# Reading an antibody interface on a DUF305 protein

A methionine on a helix, with two more methionines and a glutamate close by, is the signature of this site on a DUF305 domain-containing protein from Alphaproteobacteria. The binder is an antibody Fv.

Target sequence: MQNYRIDNLHPEISMKPALLAAFLLAPLPLLAQEADHSGHMMHGNESPATMAFMEANMKMHGAMEIEYTGDADIDFVRGMIAHHQGAIDMARVVLEHGDDPEVKKLAEEIIAAQESEIRWMTEWLEKNGG

Starting design: VH: QVQLQESGPGLVKPSETLSLTCTVSGFPISRDEWHWVRQAPGKGLEWLGVIAPGGGKKYNTPFTSRLTISVDTSKNQFSLKLSSVTAADTAVYYCARLDGAEDHHWGQGTLVTVSS VL: EIVLTQSPDFQSVTPKEKVTITCRASQTVNFFLHWYQQKPDQSPKLLIKKARILESGIPSRFSGSGSGTDFTLTINSLEAEDAATYYCQQSFKYPFTFGQGTKLEIK

Computed backbone of the complex, before any changes:
Amino acid sequence: MQNYRIDNLHPEISMKPALLAAFLLAPLPLLAQEADHSGHMMHGNESPATMAFMEANMKMHGAMEIEYTGDADIDFVRGMIAHHQGAIDMARVVLEHGDDPEVKKLAEEIIAAQESEIRWMTEWLEKNGG
Amino acid sequence: QVQLQESGPGLVKPSETLSLTCTVSGFPISRDEWHWVRQAPGKGLEWLGVIAPGGGKKYNTPFTSRLTISVDTSKNQFSLKLSSVTAADTAVYYCARLDGAEDHHWGQGTLVTVSS
Amino acid sequence: EIVLTQSPDFQSVTPKEKVTITCRASQTVNFFLHWYQQKPDQSPKLLIKKARILESGIPSRFSGSGSGTDFTLTINSLEAEDAATYYCQQSFKYPFTFGQGTKLEIK
Repeated sequence: MQNYRIDNLHPEISMKPALLAAFLLAPLPLLAQEADHSGHMMHGNESPATMAFMEANMKMHGAMEIEYTGDADIDFVRGMIAHHQGAIDMARVVLEHGDDPEVKKLAEEIIAAQESEIRWMTEWLEKNGG
Repeated sequence: QVQLQESGPGLVKPSETLSLTCTVSGFPISRDEWHWVRQAPGKGLEWLGVIAPGGGKKYNTPFTSRLTISVDTSKNQFSLKLSSVTAADTAVYYCARLDGAEDHHWGQGTLVTVSS
Repeated sequence: EIVLTQSPDFQSVTPKEKVTITCRASQTVNFFLHWYQQKPDQSPKLLIKKARILESGIPSRFSGSGSGTDFTLTINSLEAEDAATYYCQQSFKYPFTFGQGTKLEIK
């Protein structure tokens, strides 16, 4: 069976002139040790926002795997409902966890537009055998 | 407030098709995933399948040849059909919303007995 | 399929004691592990979502922890009303699966 869920788990360098010289002489393994944080996702220490984005992405990809009918109009509308719901879910993650007011405003605009389109597409499927 | 309610015959003869409907109120059915779960008497919970926004479906492996989940958006309902039933299909059947922007919701469950 | 194995299958517990129930997954489910309480003739009731998030309206004596393959539900200071069967469930990979259940009884 194909698994439709995807995934189916600082700092800054602060540089004073003397610290820069010491850092440039520091062993390159410090940068490799940042890569050791790859287990961060495997150990479940991800931020709440990252967990919410992963969940939204998994749900969207699962929902977008539809059985195609061969009718391009029906297949497009079905796939786009799933896509739009995933975009709405991701936008809500940013509204809950994000800090940037411009990004949040974009997220609100995405939700409003895509809710309207989902309503249209759902009604279209009802009329057209979807 | 979102509510889910199962309906359908409580008695089905062996070899026939078990058919149930879940009516969803308070939320558009096209906007989330909707699940069927069952529980045989005295046994644990068994996930049957899901229907997603846009109509995509996933079924648990033992049921892929017998199970059909469908949606009727005009009635805000989704349905379960399980063909060729036996006594082993006797269970309480739940419709459920297992993940969404709102919290989880379960129907009250409906017992379906497979008996001659 | 991802198998969830709960331990113990059954436990009889004195009120006010701490209860720990474990759930082990046969492969990683990341954080997508949920805990339910089910009383006789009732639908399952969500207690903990995504391993550690307490559901709204659930008493604070319930808590969850873990990630990956090993998860724990803890009930601090057990109350008589907590007598029930408890299930873990994963939503990481289809098919979704449930643990076999842990029945708690009050002495």

Every structure and binding outcome here is computed rather than measured, and reflects how a structure prediction model judges the interface. Binder residues are marked VH or VL and numbered sequentially along each chain. Each variant is built on the current lead, initially the starting design, and compared with it.

## 1. VL Tyr94 to Asp

VL Tyr94 in CDR-L3 rests against target Tyr4 and Arg5 and hydrogen-bonds to the latter. What happens when Asp replaces it?

Prediction: The swap is predicted to boost binding, and this variant becomes the current lead. The Asp has no steady target contact, the pose shifts, and VH Glu102 ends up near the like-charged target Glu96. These contacts do not explain the gain.

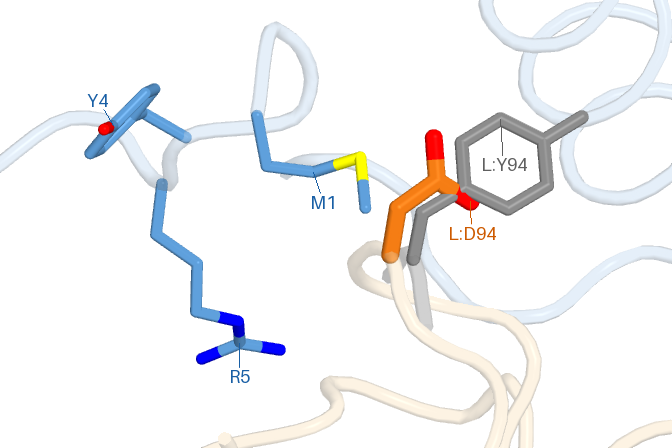
VL Tyr94 (gray) to Asp (orange), with target Met1, Tyr4 and Arg5 in blue. The close-ups each come from a single predicted structure, whose polar contacts are dashed; the text follows the consensus of the predictions, so the two can differ.

## 2. VH Gly56 to Thr

VH Gly56 in CDR-H2 grazes target Ala63 and Ile66. How does Thr fare here?

Prediction: Thr is predicted to diminish binding, so the lead stands. It packs against target Ala63 and hydrogen-bonds to its backbone, but the pose shifts and framework VH Thr73 loses its hydrogen bond to target Glu126. In this background, that may outweigh the new contact.

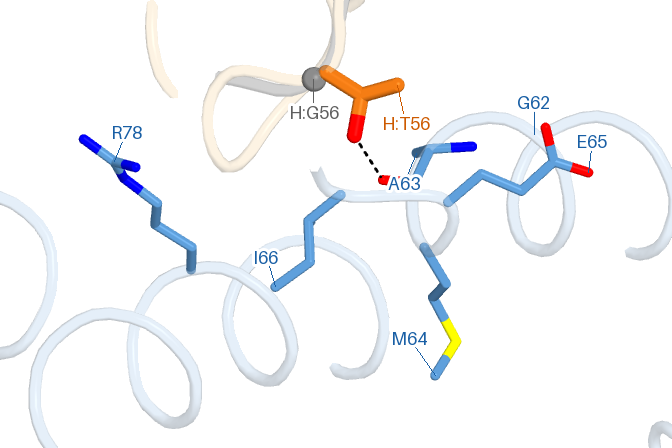
VH Gly56 to Thr, with target Gly62 through Ile66 and Arg78.

## 3. VL Phe32 to Tyr

VL Phe32 in CDR-L1 lies against target Met54, Glu55 and Met58. What does the extra hydroxyl of Tyr do?

Prediction: It is predicted to diminish binding sharply, and Phe stays. No reliable pose emerges, so the new contacts are unknown. A polar group may be hard to accommodate against the methionines.

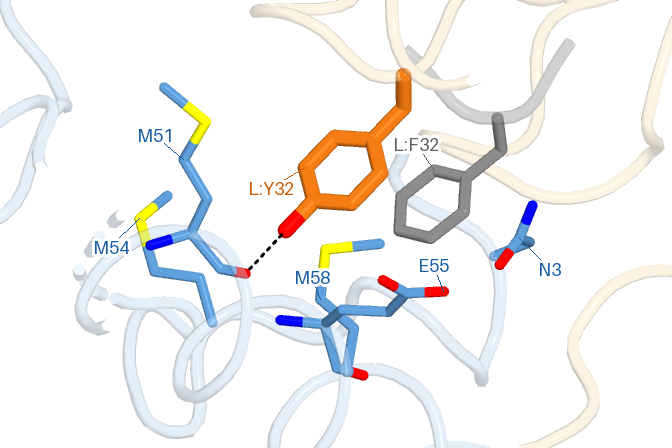
VL Phe32 to Tyr, with target Met51, Met54, Glu55 and Met58.

## 4. VH Gly54 to Ile and VL Phe92 to Met

VH Gly54 in CDR-H2 brushes target Arg78 and Ile81, while VL Phe92 in CDR-L3 just reaches target Met58. What if they become Ile and Met, respectively?

Prediction: Together the swaps are predicted to diminish binding greatly, and neither is kept. The pose is too uncertain to read. Crowding by Ile or loss of the flat aromatic ring could be responsible.

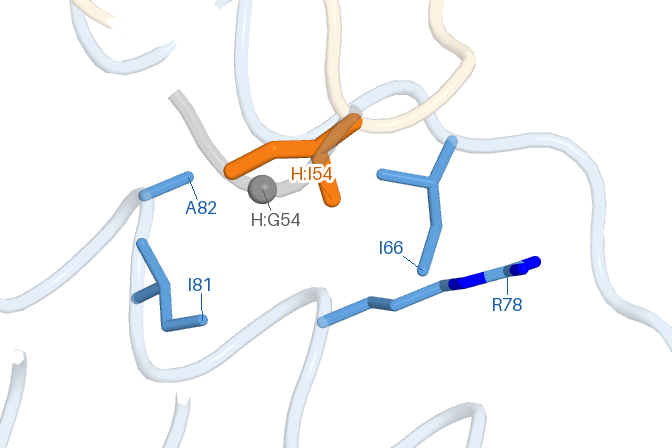
VH Gly54 to Ile, with target Ile66, Arg78, Ile81 and Ala82.

## 5. VH Ala101 to Asp

VH Ala101 in CDR-H3 has no steady target contact in the current lead. Does Asp make a difference?

Prediction: This swap is predicted to diminish binding and is dropped. The new carboxylate sits near target Glu55, where the two negative charges probably repel.

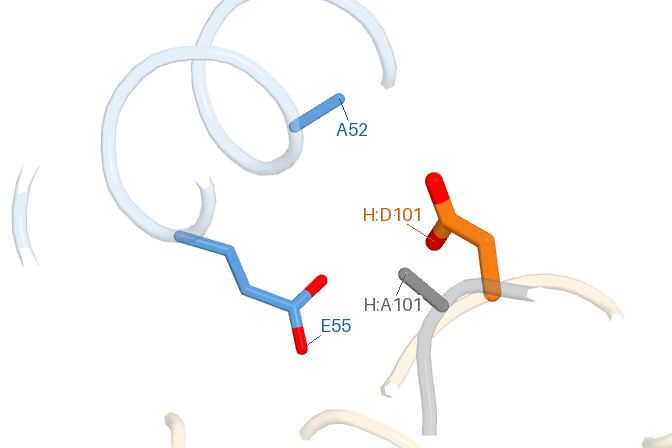
VH Ala101 to Asp, with target Ala52 and Glu55.

## 6. VL Arg52 to Ser and VL Phe92 to Leu

VL Arg52 in CDR-L2 hydrogen-bonds to the backbone of target Glu46 and leans on target Met51. VL Phe92 lightly touches target Met58. What follows when they become Ser and Leu?

Prediction: The pair is predicted to diminish binding severely, leaving the lead unchanged. With no dependable pose, this variant alone cannot separate the loss of the Arg contacts from the loss of the ring.

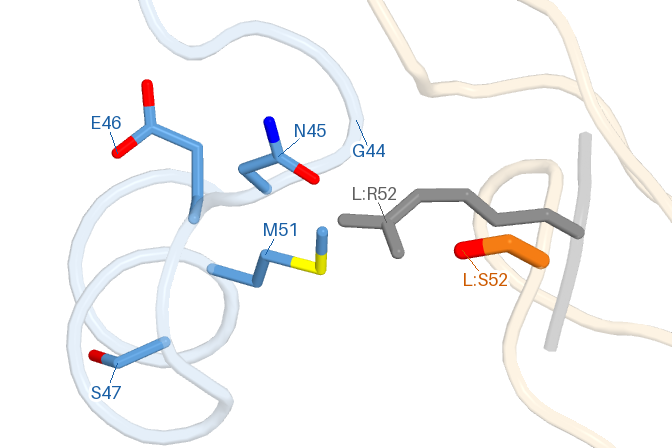
VL Arg52 to Ser, with target Gly44 through Ser47 and Met51.

## 7. VH Ser30 to Ile

VH Ser30 in CDR-H1 skims target Ile81, Ile118 and Thr122. How does Ile compare?

Prediction: Ile is predicted to boost binding and joins VL Asp94 in the current lead. It packs against target Ile81, although VH Arg31 loses its packing with target Ile118. A branched hydrocarbon likely suits this largely nonpolar patch better than a small hydroxyl does.

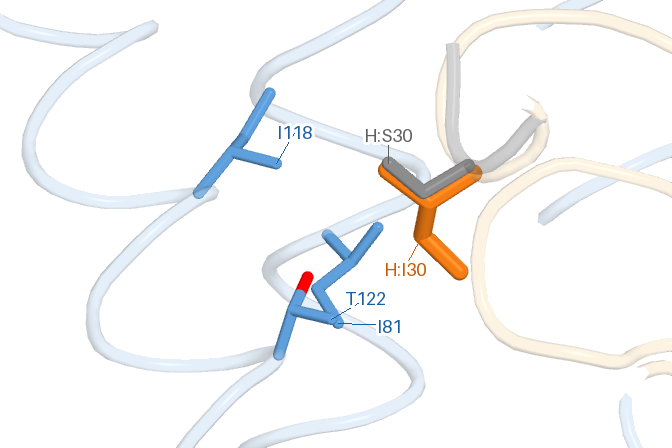
VH Ser30 to Ile, with target Ile81, Ile118 and Thr122.

## 8. VL Ser91 to Ala

VL Ser91 in CDR-L3 makes only glancing contact with target Met58. Does trimming it to Ala matter?

Prediction: Binding is predicted to stay about the same, and Ser remains. Ala touches target Met58 just as lightly, suggesting that the hydroxyl adds little. Elsewhere, VH Arg31 regains target Ile118 while VL Asn30 loses its packing with target Met42.

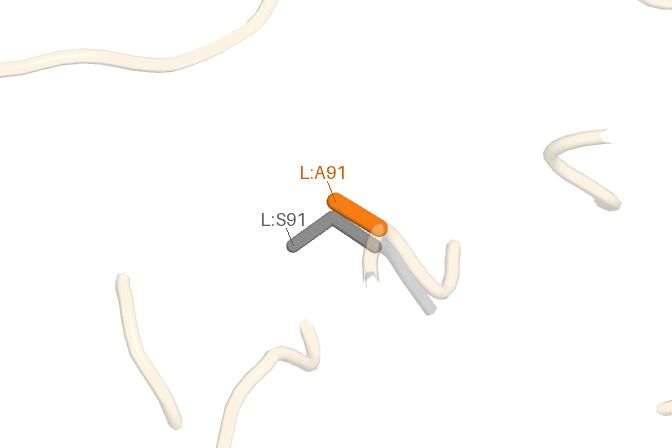
VL Ser91 to Ala, with no target residue close enough to draw.

## 9. VL Thr28 to Ser

VL Thr28 in CDR-L1 has no stable contact with the target. What does Ser change?

Prediction: The swap is predicted to leave binding much as it is, so the lead holds. Ser makes no steady contact either, and the missing methyl group probably lies outside the interface.

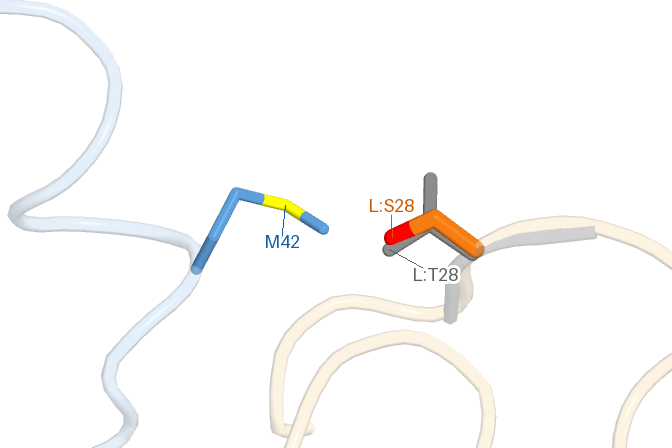
VL Thr28 to Ser, with target Met42.

## 10. VL Phe32 to Arg

The ring of VL Phe32 covers target Met54, Glu55 and Met58. What happens with a positively charged Arg in its place?

Prediction: Arg is predicted to diminish binding drastically and is not kept. No trustworthy pose supports a salt bridge to target Glu55. Taken with the Tyr variant, this suggests that the spot prefers a wholly nonpolar side chain despite the nearby acid.

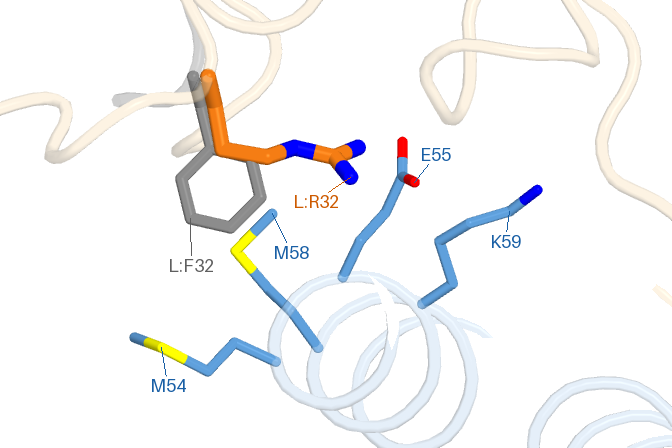
VL Phe32 to Arg, laid onto the earlier design's pose, with target Met54, Glu55, Met58 and Lys59.

## 11. VL Arg52 to Ser

In the current lead, VL Arg52 hydrogen-bonds to the backbones of target Gly44 and Glu46 and rests on target Gly44 and Met51. What does Ser do on its own?

Prediction: Predicted binding hardly moves, and the lead keeps Arg. Ser has no steady contact, VL Asn30 loses target Met42, and VH Arg31 regains target Ile118. The Arg contacts appear dispensable, which points to VL Leu92 as the likelier problem in variant 6.

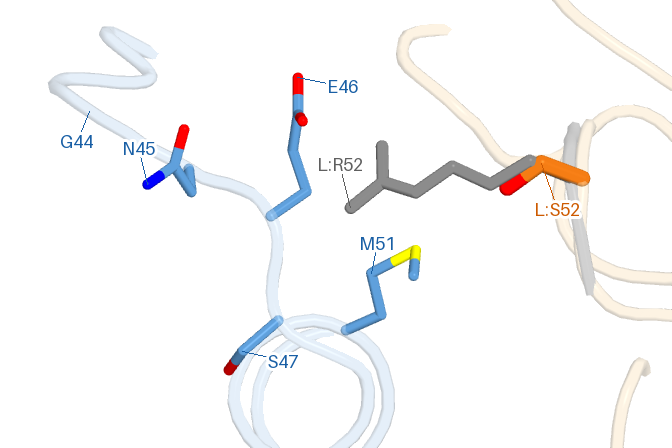
VL Arg52 to Ser, with target Gly44, Asn45, Glu46, Ser47 and Met51.

## 12. VH Ile30 to Ser and VL Phe92 to Met

VH Ile30 sits against target Ile81, and VL Phe92 now packs against target Met58. What if they become Ser and Met?

Prediction: The combination is predicted to diminish binding steeply and is set aside. No pose is reliable. Undoing the gain of variant 7 probably explains part of the drop, but every variant lacking VL Phe92 has fared very poorly, hinting that its ring matters too.

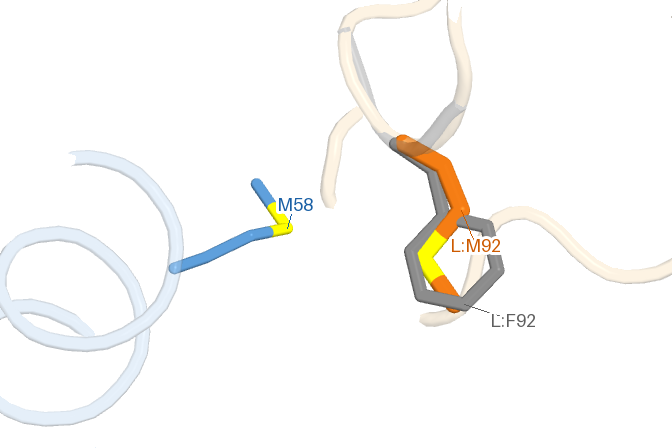
VL Phe92 to Met, laid onto the earlier design's pose, with target Met58.

## 13. VH Pro53 to Ser and VH Gly100 to Tyr

VH Pro53 in CDR-H2 rests on target Gln85, and VH Gly100 in CDR-H3 hydrogen-bonds through its backbone to target Glu55. How do Ser and Tyr fare in their places?

Prediction: These swaps are predicted to diminish binding, so neither carries forward. Ser only grazes target Ala63, Ile81, Ala82 and Gln85, while Tyr keeps the backbone bond. VL Lys50 loses its packing with target Met51, though VH Arg31 regains target Ile118. Looser packing may be the cause, but neither swap is isolated.

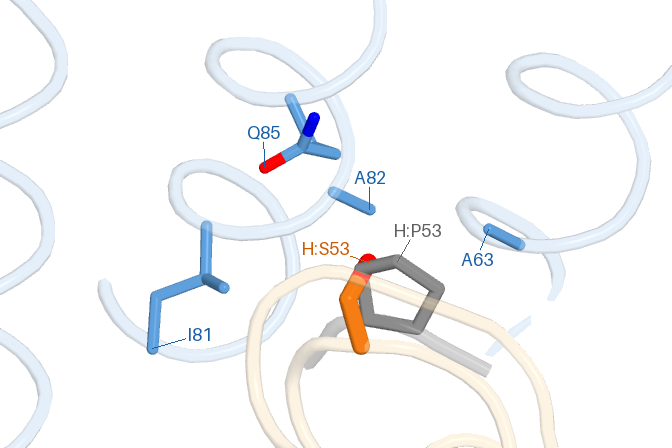
VH Pro53 to Ser, with target Ala63, Ile81, Ala82 and Gln85.

## 14. VH Lys58 to Ser

VH Lys58 in CDR-H2 lies along target Glu65 and forms a salt bridge with it. What is the effect of Ser?

Prediction: Shortening this side chain is predicted to diminish binding, and Lys stays. Ser makes no steady contact, so the lost charge pairing is the likely reason.

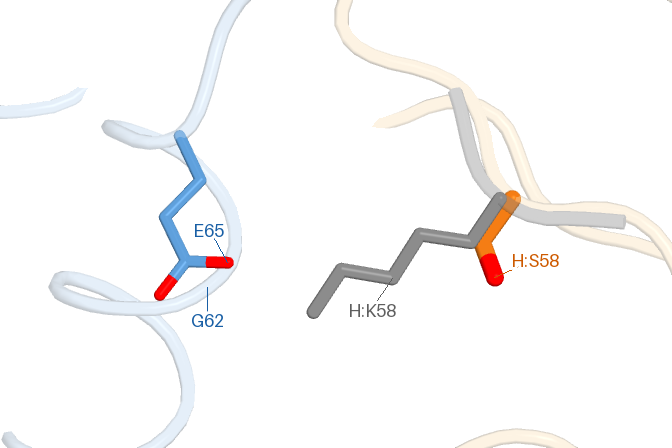
VH Lys58 to Ser, with target Gly62 and Glu65.

## 15. VH Pro53 to Phe and VL Arg52 to Ser

VH Pro53 meets target Gln85, while VL Arg52 contacts target Gly44, Glu46 and Met51. What comes of changing them to Phe and Ser?

Prediction: This pairing is predicted to diminish binding greatly, and the lead stands. The pose shifts, Phe packs against target Ile81, and Ser has no steady contact. Since the Ser swap alone changes little, Phe is the likelier cause, perhaps through its bulk or the loss of proline's rigidity.

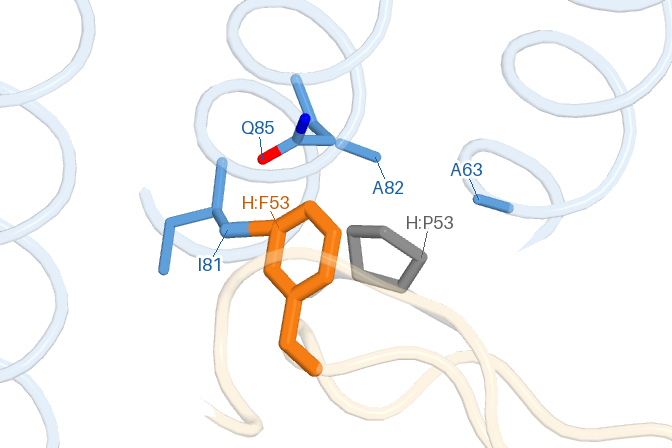
VH Pro53 to Phe, with target Ala63, Ile81, Ala82 and Gln85.

## 16. VH Gly56 to Thr and VH Asp99 to Thr

VH Gly56 brushes target Ile66, and VH Asp99 in CDR-H3 lightly touches target Glu55 and Lys59. What if both become Thr?

Prediction: The two swaps are predicted to boost binding, and both enter the current lead. VH Thr56 packs against target Ala63 and hydrogen-bonds to its backbone, VH Thr99 rests on target Lys59, and VH Arg31 regains target Ile118. Removing an acid near target Glu55 may help, and unlike in variant 2, VH Thr73 keeps its bond to target Glu126. Neither swap is tested alone on this lead, so the credit belongs to the pair.

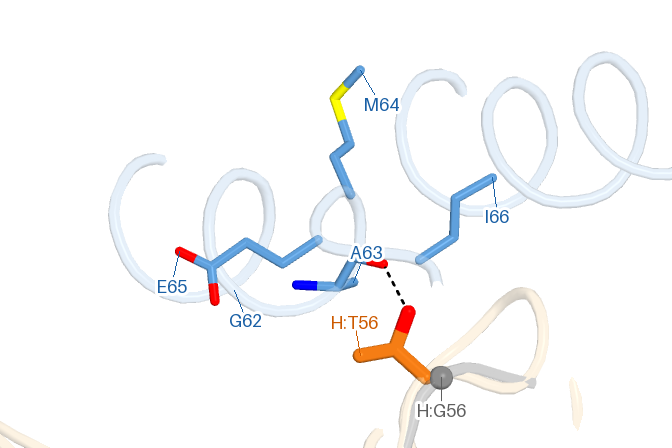
VH Gly56 to Thr, with target Gly62 through Ile66.

## The final design

Variant 16 is the best overall, carrying VL Tyr94 to Asp, VH Ser30 to Ile, VH Gly56 to Thr and VH Asp99 to Thr. It is predicted to bind far better than the start, and its interface is modelled with moderate confidence.

Final design: VH: QVQLQESGPGLVKPSETLSLTCTVSGFPIIRDEWHWVRQAPGKGLEWLGVIAPGGTKKYNTPFTSRLTISVDTSKNQFSLKLSSVTAADTAVYYCARLTGAEDHHWGQGTLVTVSS VL: EIVLTQSPDFQSVTPKEKVTITCRASQTVNFFLHWYQQKPDQSPKLLIKKARILESGIPSRFSGSGSGTDFTLTINSLEAEDAATYYCQQSFKDPFTFGQGTKLEIK

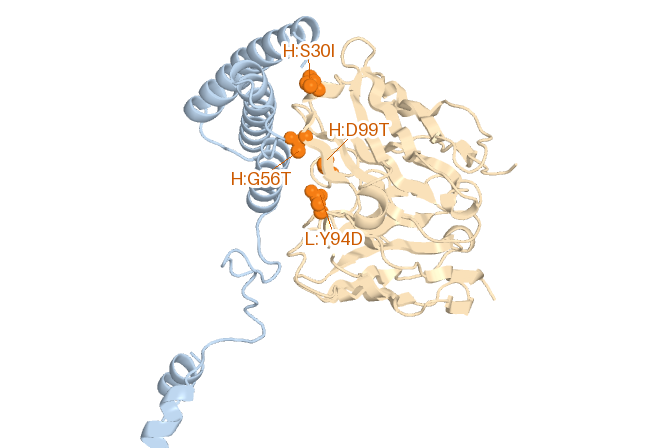
The final complex, with the target pale blue, the binder pale orange and the side chains that differ from the start as orange spheres.

## What this target wants

The predictions favor nonpolar rings along target Met51, Met54 and Met58, supplied by VL Phe31, Phe32 and Phe92. The evidence is most direct for VL Phe32. They also favor hydrophobic VH Ile30 against target Ile81 and, less certainly, compact VH Pro53 against target Gln85.

Among polar contacts, they favor positive VH Lys58 beside target Glu65, and VH Thr56 and Thr99 together at target Ala63 and Lys59. The modelled interface also retains untested salt bridges from VH Arg31, VH Asp32 and VL Lys50 to target Glu115, Lys59 and Glu55, respectively.

The predictions argue against Tyr or Arg at VL position 32 and an acid at VH position 101, near target Glu55. Paired swaps also caution against replacing VL Phe92 or VH Pro53.